Single and double changes in a nanobody against a bacterial Dabb family protein

Target, a Dabb family protein from bacteria: MSIRHVVLFSFKPATDADLIQRLIDELNALPSVIDEINEWTIVEHVGRRDYAAQFAIIASFDSLDAVNRYLAHPAHVRVVEQALPWIDNLLEHDHPLPSARATRGG

Starting nanobody, numbered sequentially along the chain: QVQLQESGGGLVQAGGSLRLSCAASGSIDSDQPVGWYRQAPGKQRELVAVIVEDASDYADSVKGRFTISRDNAKNTVYLQMDSLRPEDTAVYYCNAILRKQKLEIYWGQGTQVTVSS

Predicted structure:
């Protein structure tokens, strides 16, 4: 059963912009080294609502076991360890994707 | 608040085995990452193994020799180290990454492993 993995996160106020970009680049490199990742995007929030998360990761995996292998992967753990001192808030959400459907004709 | 306590280190001859334990004093959900790291003198701390639920992964240098496991009833994570080599000599640390309202990382105090020729 495929899983959509969603992470909403924000960096601490006054976190250096060059550091943020470097961490985002390292996160975006994970699909190239972690085979379990099927889909991956990181997007920044648009707008000014103060309760909104700054960034969203939207990824997908073939199963919950694949999510767990991704979480345990050394490349992922290394990036998380580097990012943790700068993270203000983080929420994580996993949900199943629907079973494969027949492709629409023409 | 969680406290982590490593045990099981010691002196062992090359080719031998040791089993390290990481006992947690508080509740750790099985889907929270728990990892083993090591630091040899003059080197940076490096990841050795990590476990989340039933999933685990390892540094290339220890694959096939080390096994991480969890006993949820005992709130304890283990590192079985087989076919030990002198280059495995280090202080071994465990950590846990917890998410309650925010991410927090907890480290143990470390246990020394010395592998002699």
């Amino acid at each position: 059963m495929s899983i959509r993995h969603v992470v909403l996160f924000s960096f601490k106020p006054a976190t250096d912009a060059d550091l943020i970009q470097r961490l985002i680049d390292e996160l975006n490199a994970l699909p190239s080294v972690i085979d379990e990742i099927n889909e991956w995007t990181i997007v920044e929030h648009v707008g000014r609502r103060d309760y909104a998360a700054q960034f969203a990761i939207i990824a997908s995996f073939d199963s919950l076991d694949a999510v767990n292998r991704y979480l345990a992967h050394p490349a992922h753990v290394r990036v998380v360890e580097q990012a943790l001192p700068w993270i203000d808030n983080l929420l994580e959400h996993d949900h199943p994707l629907p079973s494969a459907r027949a492709t629409r004709g023409g | 608040q969680v406290q982590l306590q490593e045990s099981g280190g010691g002196l062992v001859q090359a080719g031998g085995s040791l089993r390290l334990s990481c006992a947690a004093s508080g509740s750790i959900d099985s889907d929270q990452p728990v990892g083993w790291y090591r630091q040899a003198p003059g080197k940076q701390r490096e990841l050795v193994a990590v476990i989340v639920e039933d999933a685990s992964d390892y540094a290339d240098s220890v694959k096939g020799r080390f096994t991480i496991s969890r006993d949820n009833a005992k709130n304890t994570v283990y590192l079985q180290m087989d076919s030990l080599r002198p280059e495995d000599t280090a202080v071994y640390y465990c950590n846990a990454i917890l998410r309650k309202q925010k991410l927090e990382i907890y480290w143990g105090q470390g246990t020394q492993v010395t592998v002699s020729s």

All structures and effects on binding reported here are computational predictions, and none was measured in an experiment.

Mutant 1. V52T changed a CDR2 valine that rested against L71 and A72 in a target helix. The mutant ranked worse than the starting design, which remained the reference. The calculation could not place it reliably on the target. Threonine is close to valine in shape but replaces a methyl with a hydroxyl, which may have been poorly suited to this nonpolar patch.

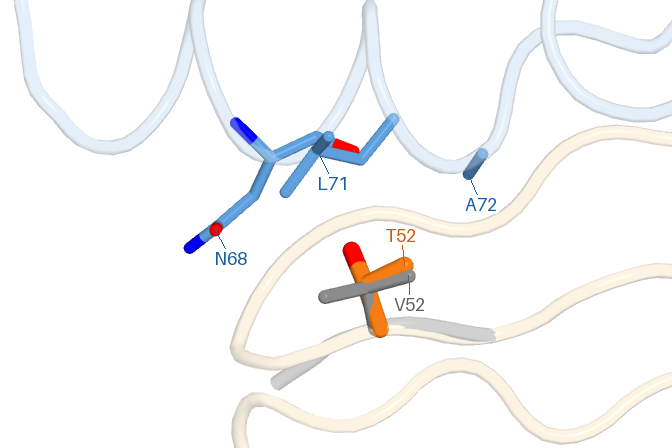
V52T laid onto the reference pose near target N68, L71 and A72, with the old side chain gray, the new one orange and target residues blue. The close-ups each come from a single predicted structure, whose polar contacts are dashed; the text counts only contacts that most of the models share.

Mutant 2. E53D shortened an acidic CDR2 residue that only grazed target N68. The ranking was essentially unchanged, and the reference was kept. The aspartate made no consistent contact with the target, suggesting that the glutamate's light touch had contributed little.

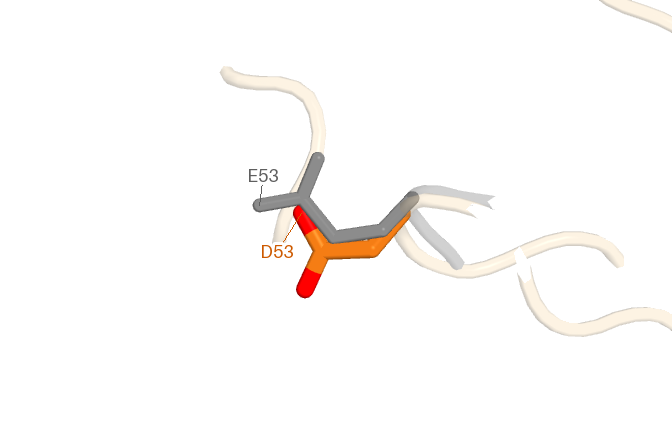
E53D, with the old binder laid onto the new pose and no target residue close enough to be drawn.

Mutant 3. Q101G+I105S altered two CDR3 residues: Q101 had no persistent target contact, and I105 lay against target L84. The calculation strongly favored the pair, and this mutant became the reference. G101 lightly touched L90 in a target strand, while S105 still met L84. Glycine may have let the loop approach the strand more closely, but the gain could not be assigned to either change alone.

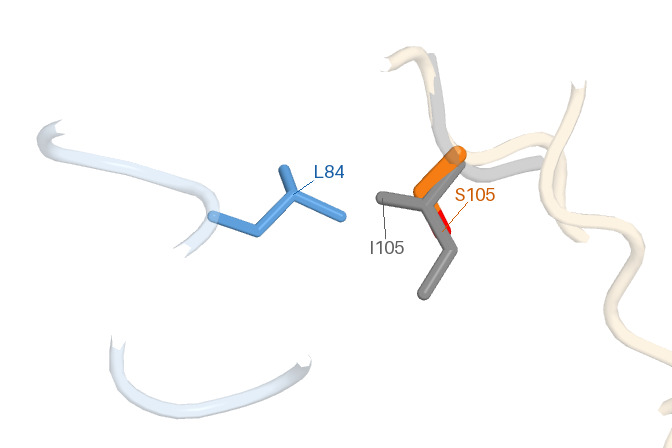
The I105S change beside target L84.

Mutant 4. S105Y put a large aromatic side chain in place of the CDR3 serine next to target L84. It ranked about level with the reference and was not retained. The tyrosine also contacted L84, while the salt bridge between binder R99 and target E92 disappeared. Position 105 apparently had room for a ring, although the extra bulk brought no net benefit.

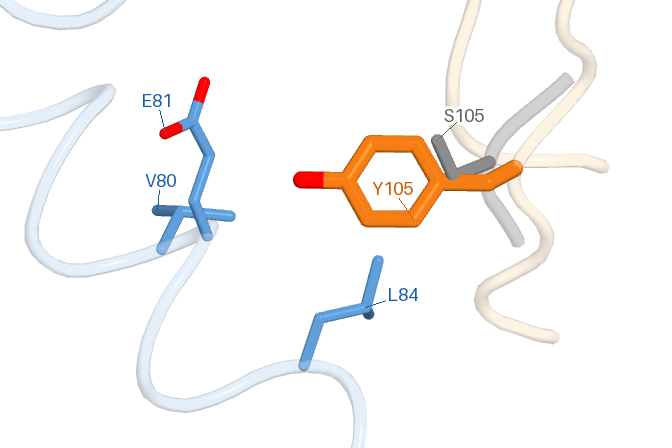
S105Y with target V80, E81 and L84.

Mutant 5. V50T+D57L changed two CDR2 residues, the valine lying against target A72 and V77 and the aspartate against target P74. This combination was strongly disfavored. T50 hydrogen-bonded to the A72 backbone but no longer reached V77. L57 spread over target R69, A72, H73 and P74, and binder I97 settled against target V80. Losing the nonpolar contact with V77 may have outweighed these additions, though neither change was tested separately.

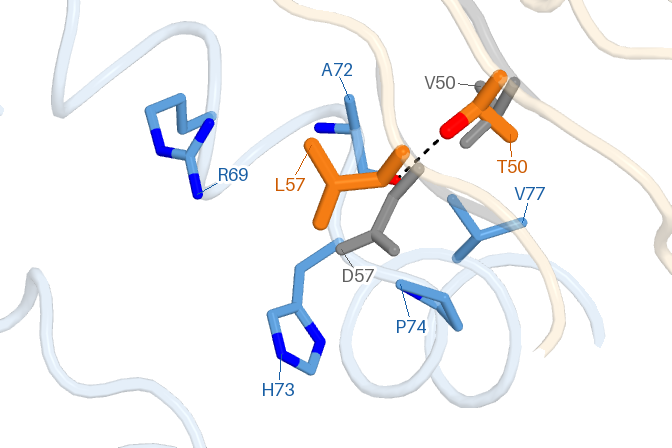
D57L and V50T with target R69, A72, H73, P74 and V77.

Mutant 6. G101S added a small side chain to the CDR3 glycine that brushed target L90. The mutant ranked worse, so the glycine stayed. S101 grazed target N89 instead, and binder L103 lost its contact with target I87. Glycine permits backbone angles and close approaches that other residues resist, so even serine may have disturbed the fit of the loop.

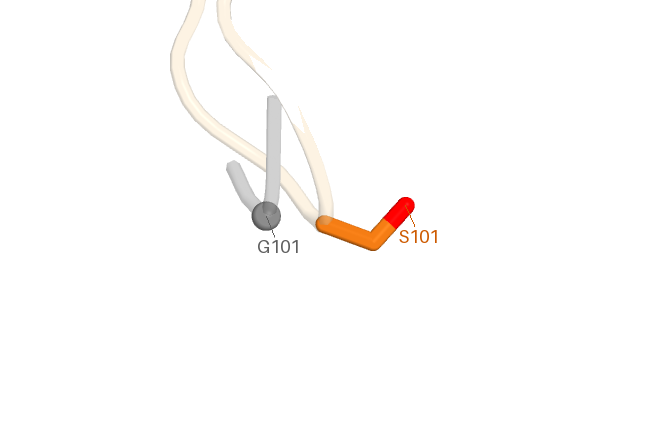
G101S, with no target residue close enough to be drawn.

Mutant 7. I97L+S105V combined two CDR3 changes, at an isoleucine in marginal contact with target V80 and at the serine beside target L84. The result fell far below the reference. L97 had no regular contact with the target, V105 remained against L84, and binder L103 separated from target I87. Since position 105 had tolerated tyrosine, the altered branching at 97 was a plausible cause, but a cost from valine could not be excluded.

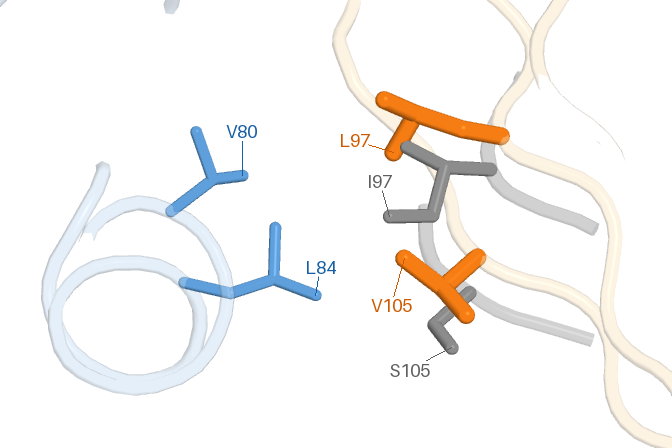
S105V and I97L with target V80 and L84.

Mutant 8. V52Y enlarged the CDR2 valine that, in the reference, sat against target N68, L71 and A72. The calculation disfavored it by a wide margin. The nanobody adopted a different pose, in which Y52 retained only N68. Binder V50 lost target V77, and binder E53 and A55 both lost N68. The ring was probably too large for the site and displaced CDR2 along the helix.

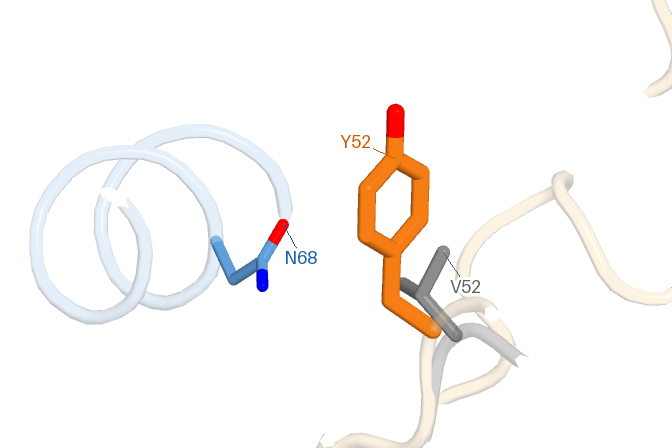
V52Y near target N68, with the old binder laid onto the new pose.

Mutant 9. Y58D replaced a CDR2 tyrosine at the fringe of target P74. It ranked worse and was dropped. The aspartate touched P74 just as lightly, but in CDR3, R99 lost its salt bridge to target E92 and L103 lost target I87. The local contacts did not explain the result; the tyrosine may have supported the nanobody's own structure.

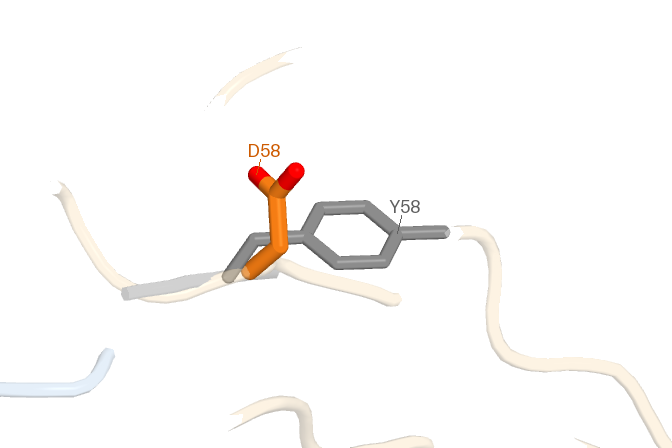
Y58D, with no target residue close enough to be drawn.

Mutant 10. R99E+S105W changed the CDR3 arginine, which lay along target L90 and paired with target E92, together with the serine beside target L84. The pair ranked far worse. The nanobody moved on the target, and E99 made no lasting contact. W105 met target E81 and L84, while binder I97 and L98 reached target V77 and V80, respectively. Repulsion between E99 and E92 was a likely factor, although the bulky tryptophan may also have contributed.

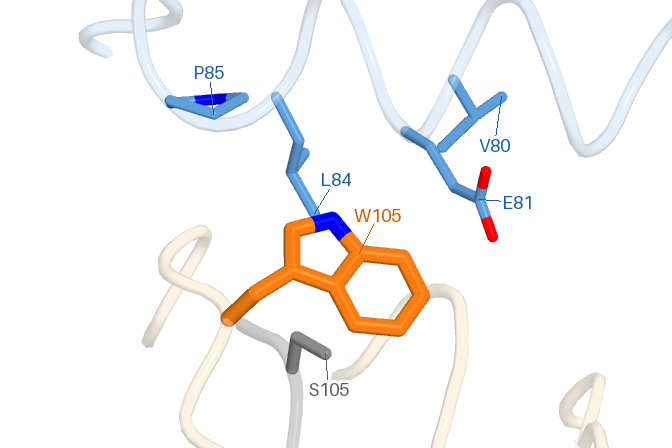
The S105W change with target V80, E81, L84 and P85.

Mutant 11. V52P+R99N altered the CDR2 valine on target N68, L71 and A72 and the CDR3 arginine on target L90 and E92. The calculation strongly disfavored this mutant and gave it no dependable placement. Proline could have distorted the CDR2 backbone, and asparagine lacks the reach and charge of arginine. Their separate effects were not resolved.

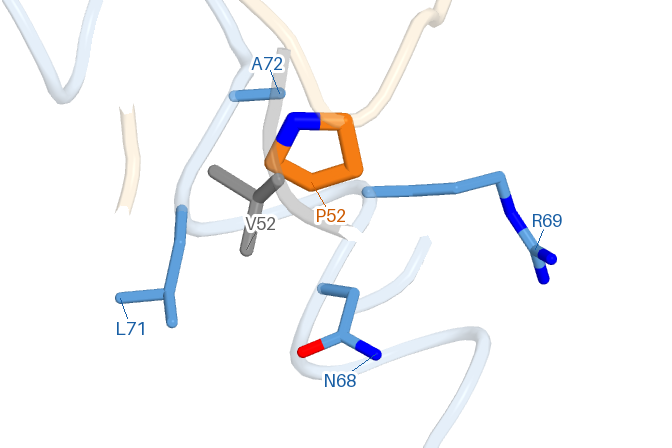
The V52P change laid onto the reference pose near target N68, R69, L71 and A72.

Mutant 12. Y58D+R99K revisited the tyrosine at the edge of target P74 and substituted lysine for the arginine that engaged target L90 and E92. The mutant ranked below the reference. D58 again grazed P74, and K99 only skimmed target L90 and L91, forming no salt bridge despite its positive charge. Because Y58D was disfavored by itself, the lysine's own effect remained uncertain.

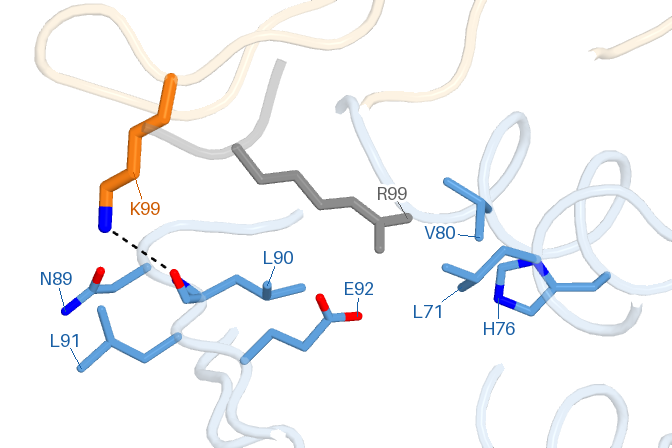
The R99K change with target L71, H76, V80 and N89 to E92.

Mutant 13. V52Y+A55T enlarged two CDR2 residues, the valine against target N68, L71 and A72 and the alanine against target N68 and R69. It ranked far worse. In the altered pose, Y52 lay on target D65 and N68, and T55 just reached D65. Binder P33 gained N68 and framework L47 gained A72, but L47 and V50 both lost target V77, and binder E53 lost N68. The resemblance to mutant 8 suggested that the tyrosine was sufficient to explain the decline.

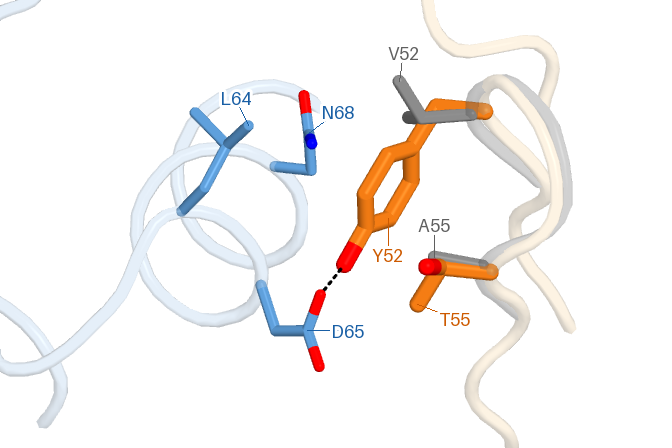
V52Y and A55T near target L64, D65 and N68, with the old binder laid onto the new pose.

Mutant 14. D29S removed a negative charge from a CDR1 position with no regular target contact. The calculation favored the change, and it joined Q101G+I105S in the reference. S29 also stayed clear of the target, but the CDR3 contacts changed. Binder I97 met target L84, R99 exchanged its E92 salt bridge for a hydrogen bond to the target L90 backbone, and L103 lost target I87. The benefit was presumably indirect, perhaps through loop conformation or reduced repulsion from the acidic target.

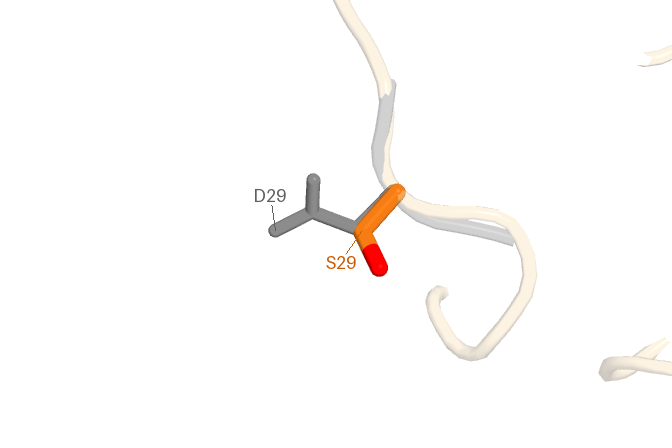
D29S, with no target residue close enough to be drawn.

Mutant 15. P33I replaced a CDR1 proline that had no sustained contact with the target. This mutant ranked better and was carried forward as the reference. I33 lightly touched target L71, H76 and V77, and binder I97 came against target V80. Binder R99 gave up its backbone hydrogen bond and lay along target L90 and E92, with the salt bridge restored, while binder L103 left L90. Isoleucine may have filled a largely nonpolar gap, or removing proline may have relaxed the loop.

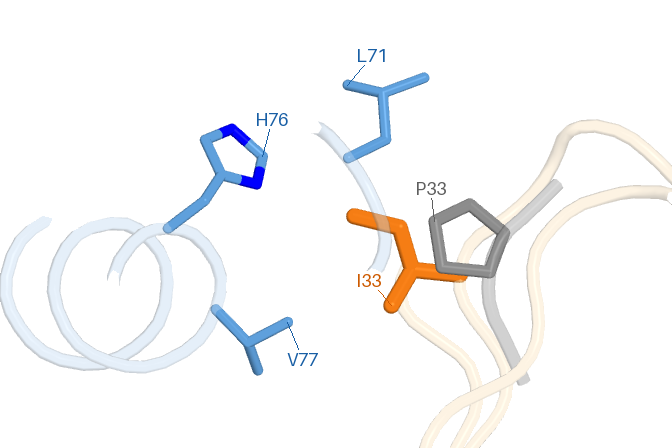
P33I with target L71, H76 and V77.

Mutant 16. R99N+G101N changed the two CDR3 residues that held the target strand, R99 through L90 and E92, and G101 through what was now a main-chain hydrogen bond with L90. The pair was disfavored. N99 hydrogen-bonded to the L90 backbone but did not engage E92, and N101 lost steady contact. Binder I97 and L103 also left target V80, and framework Y37 lost a hydrogen bond to target E81. Either change could have loosened the loop.

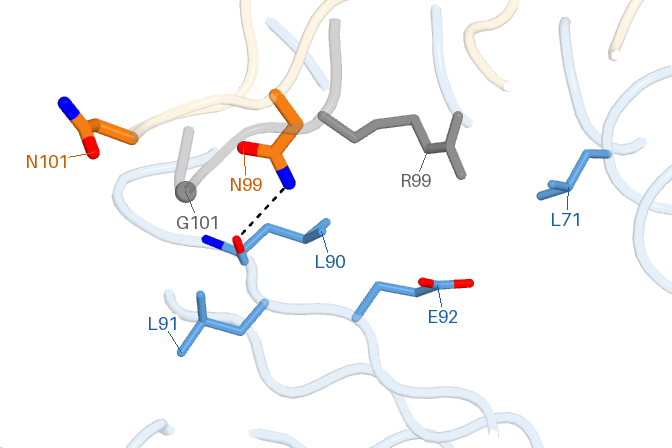
R99N and G101N with target L71, L90, L91 and E92.

Mutant 17. G101V+S105Y added bulk at the glycine bonded to the target L90 backbone and at the serine beside target L84. Its rank fell far below that of the reference. V101 kept the main-chain bond, and Y105 contacted L84 and hydrogen-bonded to target E81. However, binder R99 lost L90, and binder L103 moved from target V80 to L90. S105Y had been neutral in an earlier background, which pointed tentatively to crowding by the valine.

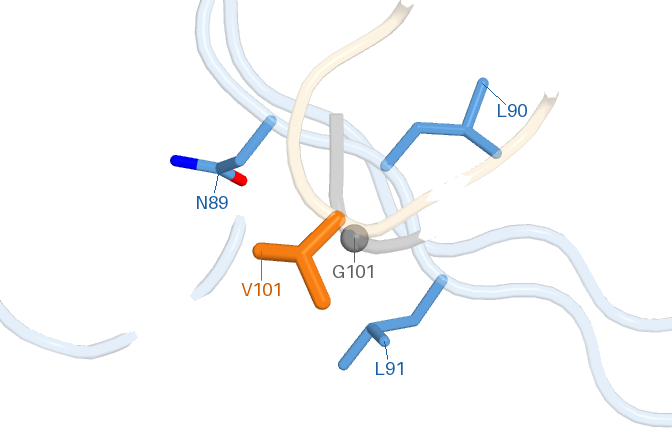
The G101V change with target N89, L90 and L91.

Mutant 18. E53N neutralized the CDR2 glutamate, which by this stage rested against target N68. The calculation neither favored nor disfavored it, and the glutamate was kept. N53 maintained the contact and added a hydrogen bond to N68, while binder V52 lost N68 and binder R99 lost target L90. These differences may have offset one another, and, as with E53D, the position appeared tolerant.

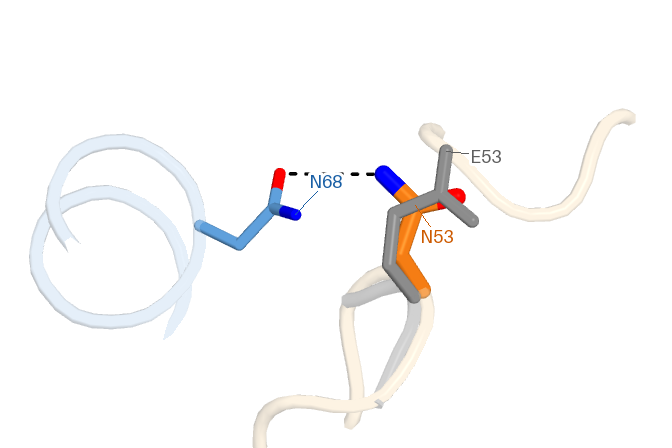
E53N beside target N68.

Mutant 19. R99Q removed the charge from the CDR3 arginine that lay along target L90 and formed the salt bridge with target E92. It ranked worse, leaving the reference unchanged. Q99 contacted L90 and hydrogen-bonded to its backbone but no longer engaged E92. Binder I97 lost target V80, and binder L103 traded target V80 and I87 for L90. Arginine's length and charge probably helped to seat the whole loop.

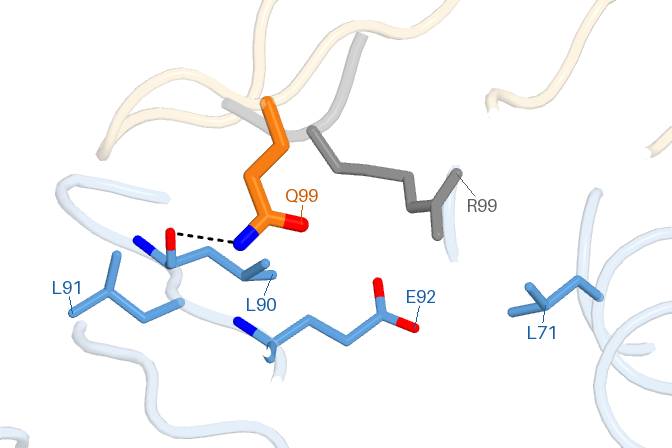
R99Q with target L71, L90, L91 and E92.

The best design overall was mutant 15, carrying D29S+P33I+Q101G+I105S. It ranked far better than the starting nanobody, and its interface was predicted with confidence.

Final sequence: QVQLQESGGGLVQAGGSLRLSCAASGSISSDQIVGWYRQAPGKQRELVAVIVEDASDYADSVKGRFTISRDNAKNTVYLQMDSLRPEDTAVYYCNAILRKGKLESYWGQGTQVTVSS

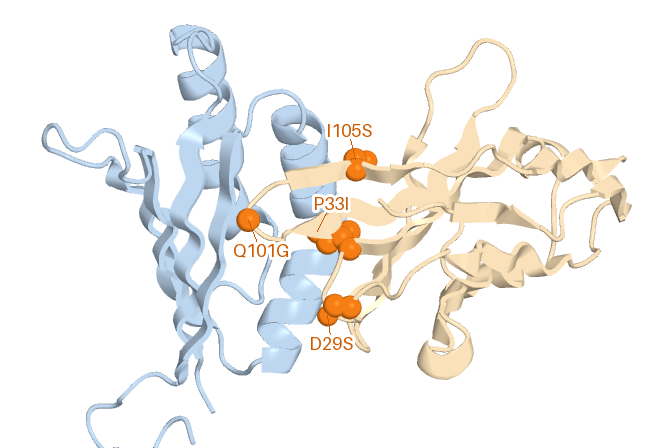
The final complex, with the target pale blue, the binder pale orange and the side chains that differ from the start shown as orange spheres.

Taken together, the predictions favored a binder that covered the target's helical surface from N68 to L84 with compact nonpolar side chains and also engaged the strand at L90 and E92. On the helical surface, binder L47 and V50 covered target A72, P74 and V77, and binder V52 fitted against target N68, L71 and A72. Valine was preferred at 52 to both the more polar threonine and the larger tyrosine. Isoleucine was preferred to proline at binder position 33. Binder I97 and L103 supplied aliphatic contacts around target V80, L84 and I87, and framework Y37 hydrogen-bonded to target E81, although the need for these side chains was not tested individually.

At the strand, the predictions favored arginine at binder position 99 and glycine at 101, whose backbone bonded to target L90. Every mutant that replaced either residue ranked worse, though most carried a second change. The E92 salt bridge alone did not determine rank, since it was absent from one neutral and one improved mutant. Away from the main contacts, serine was favored over aspartate at binder position 29, and tyrosine over aspartate at 58. Binder position 53 tolerated aspartate or asparagine, and 105 tolerated serine or tyrosine. The calculations argued against bulk or polarity at 52, a side chain at 101 and loss of arginine at 99, and new hydrogen bonds did not compensate in the mutants that gave up nonpolar contact with target V77 or V80.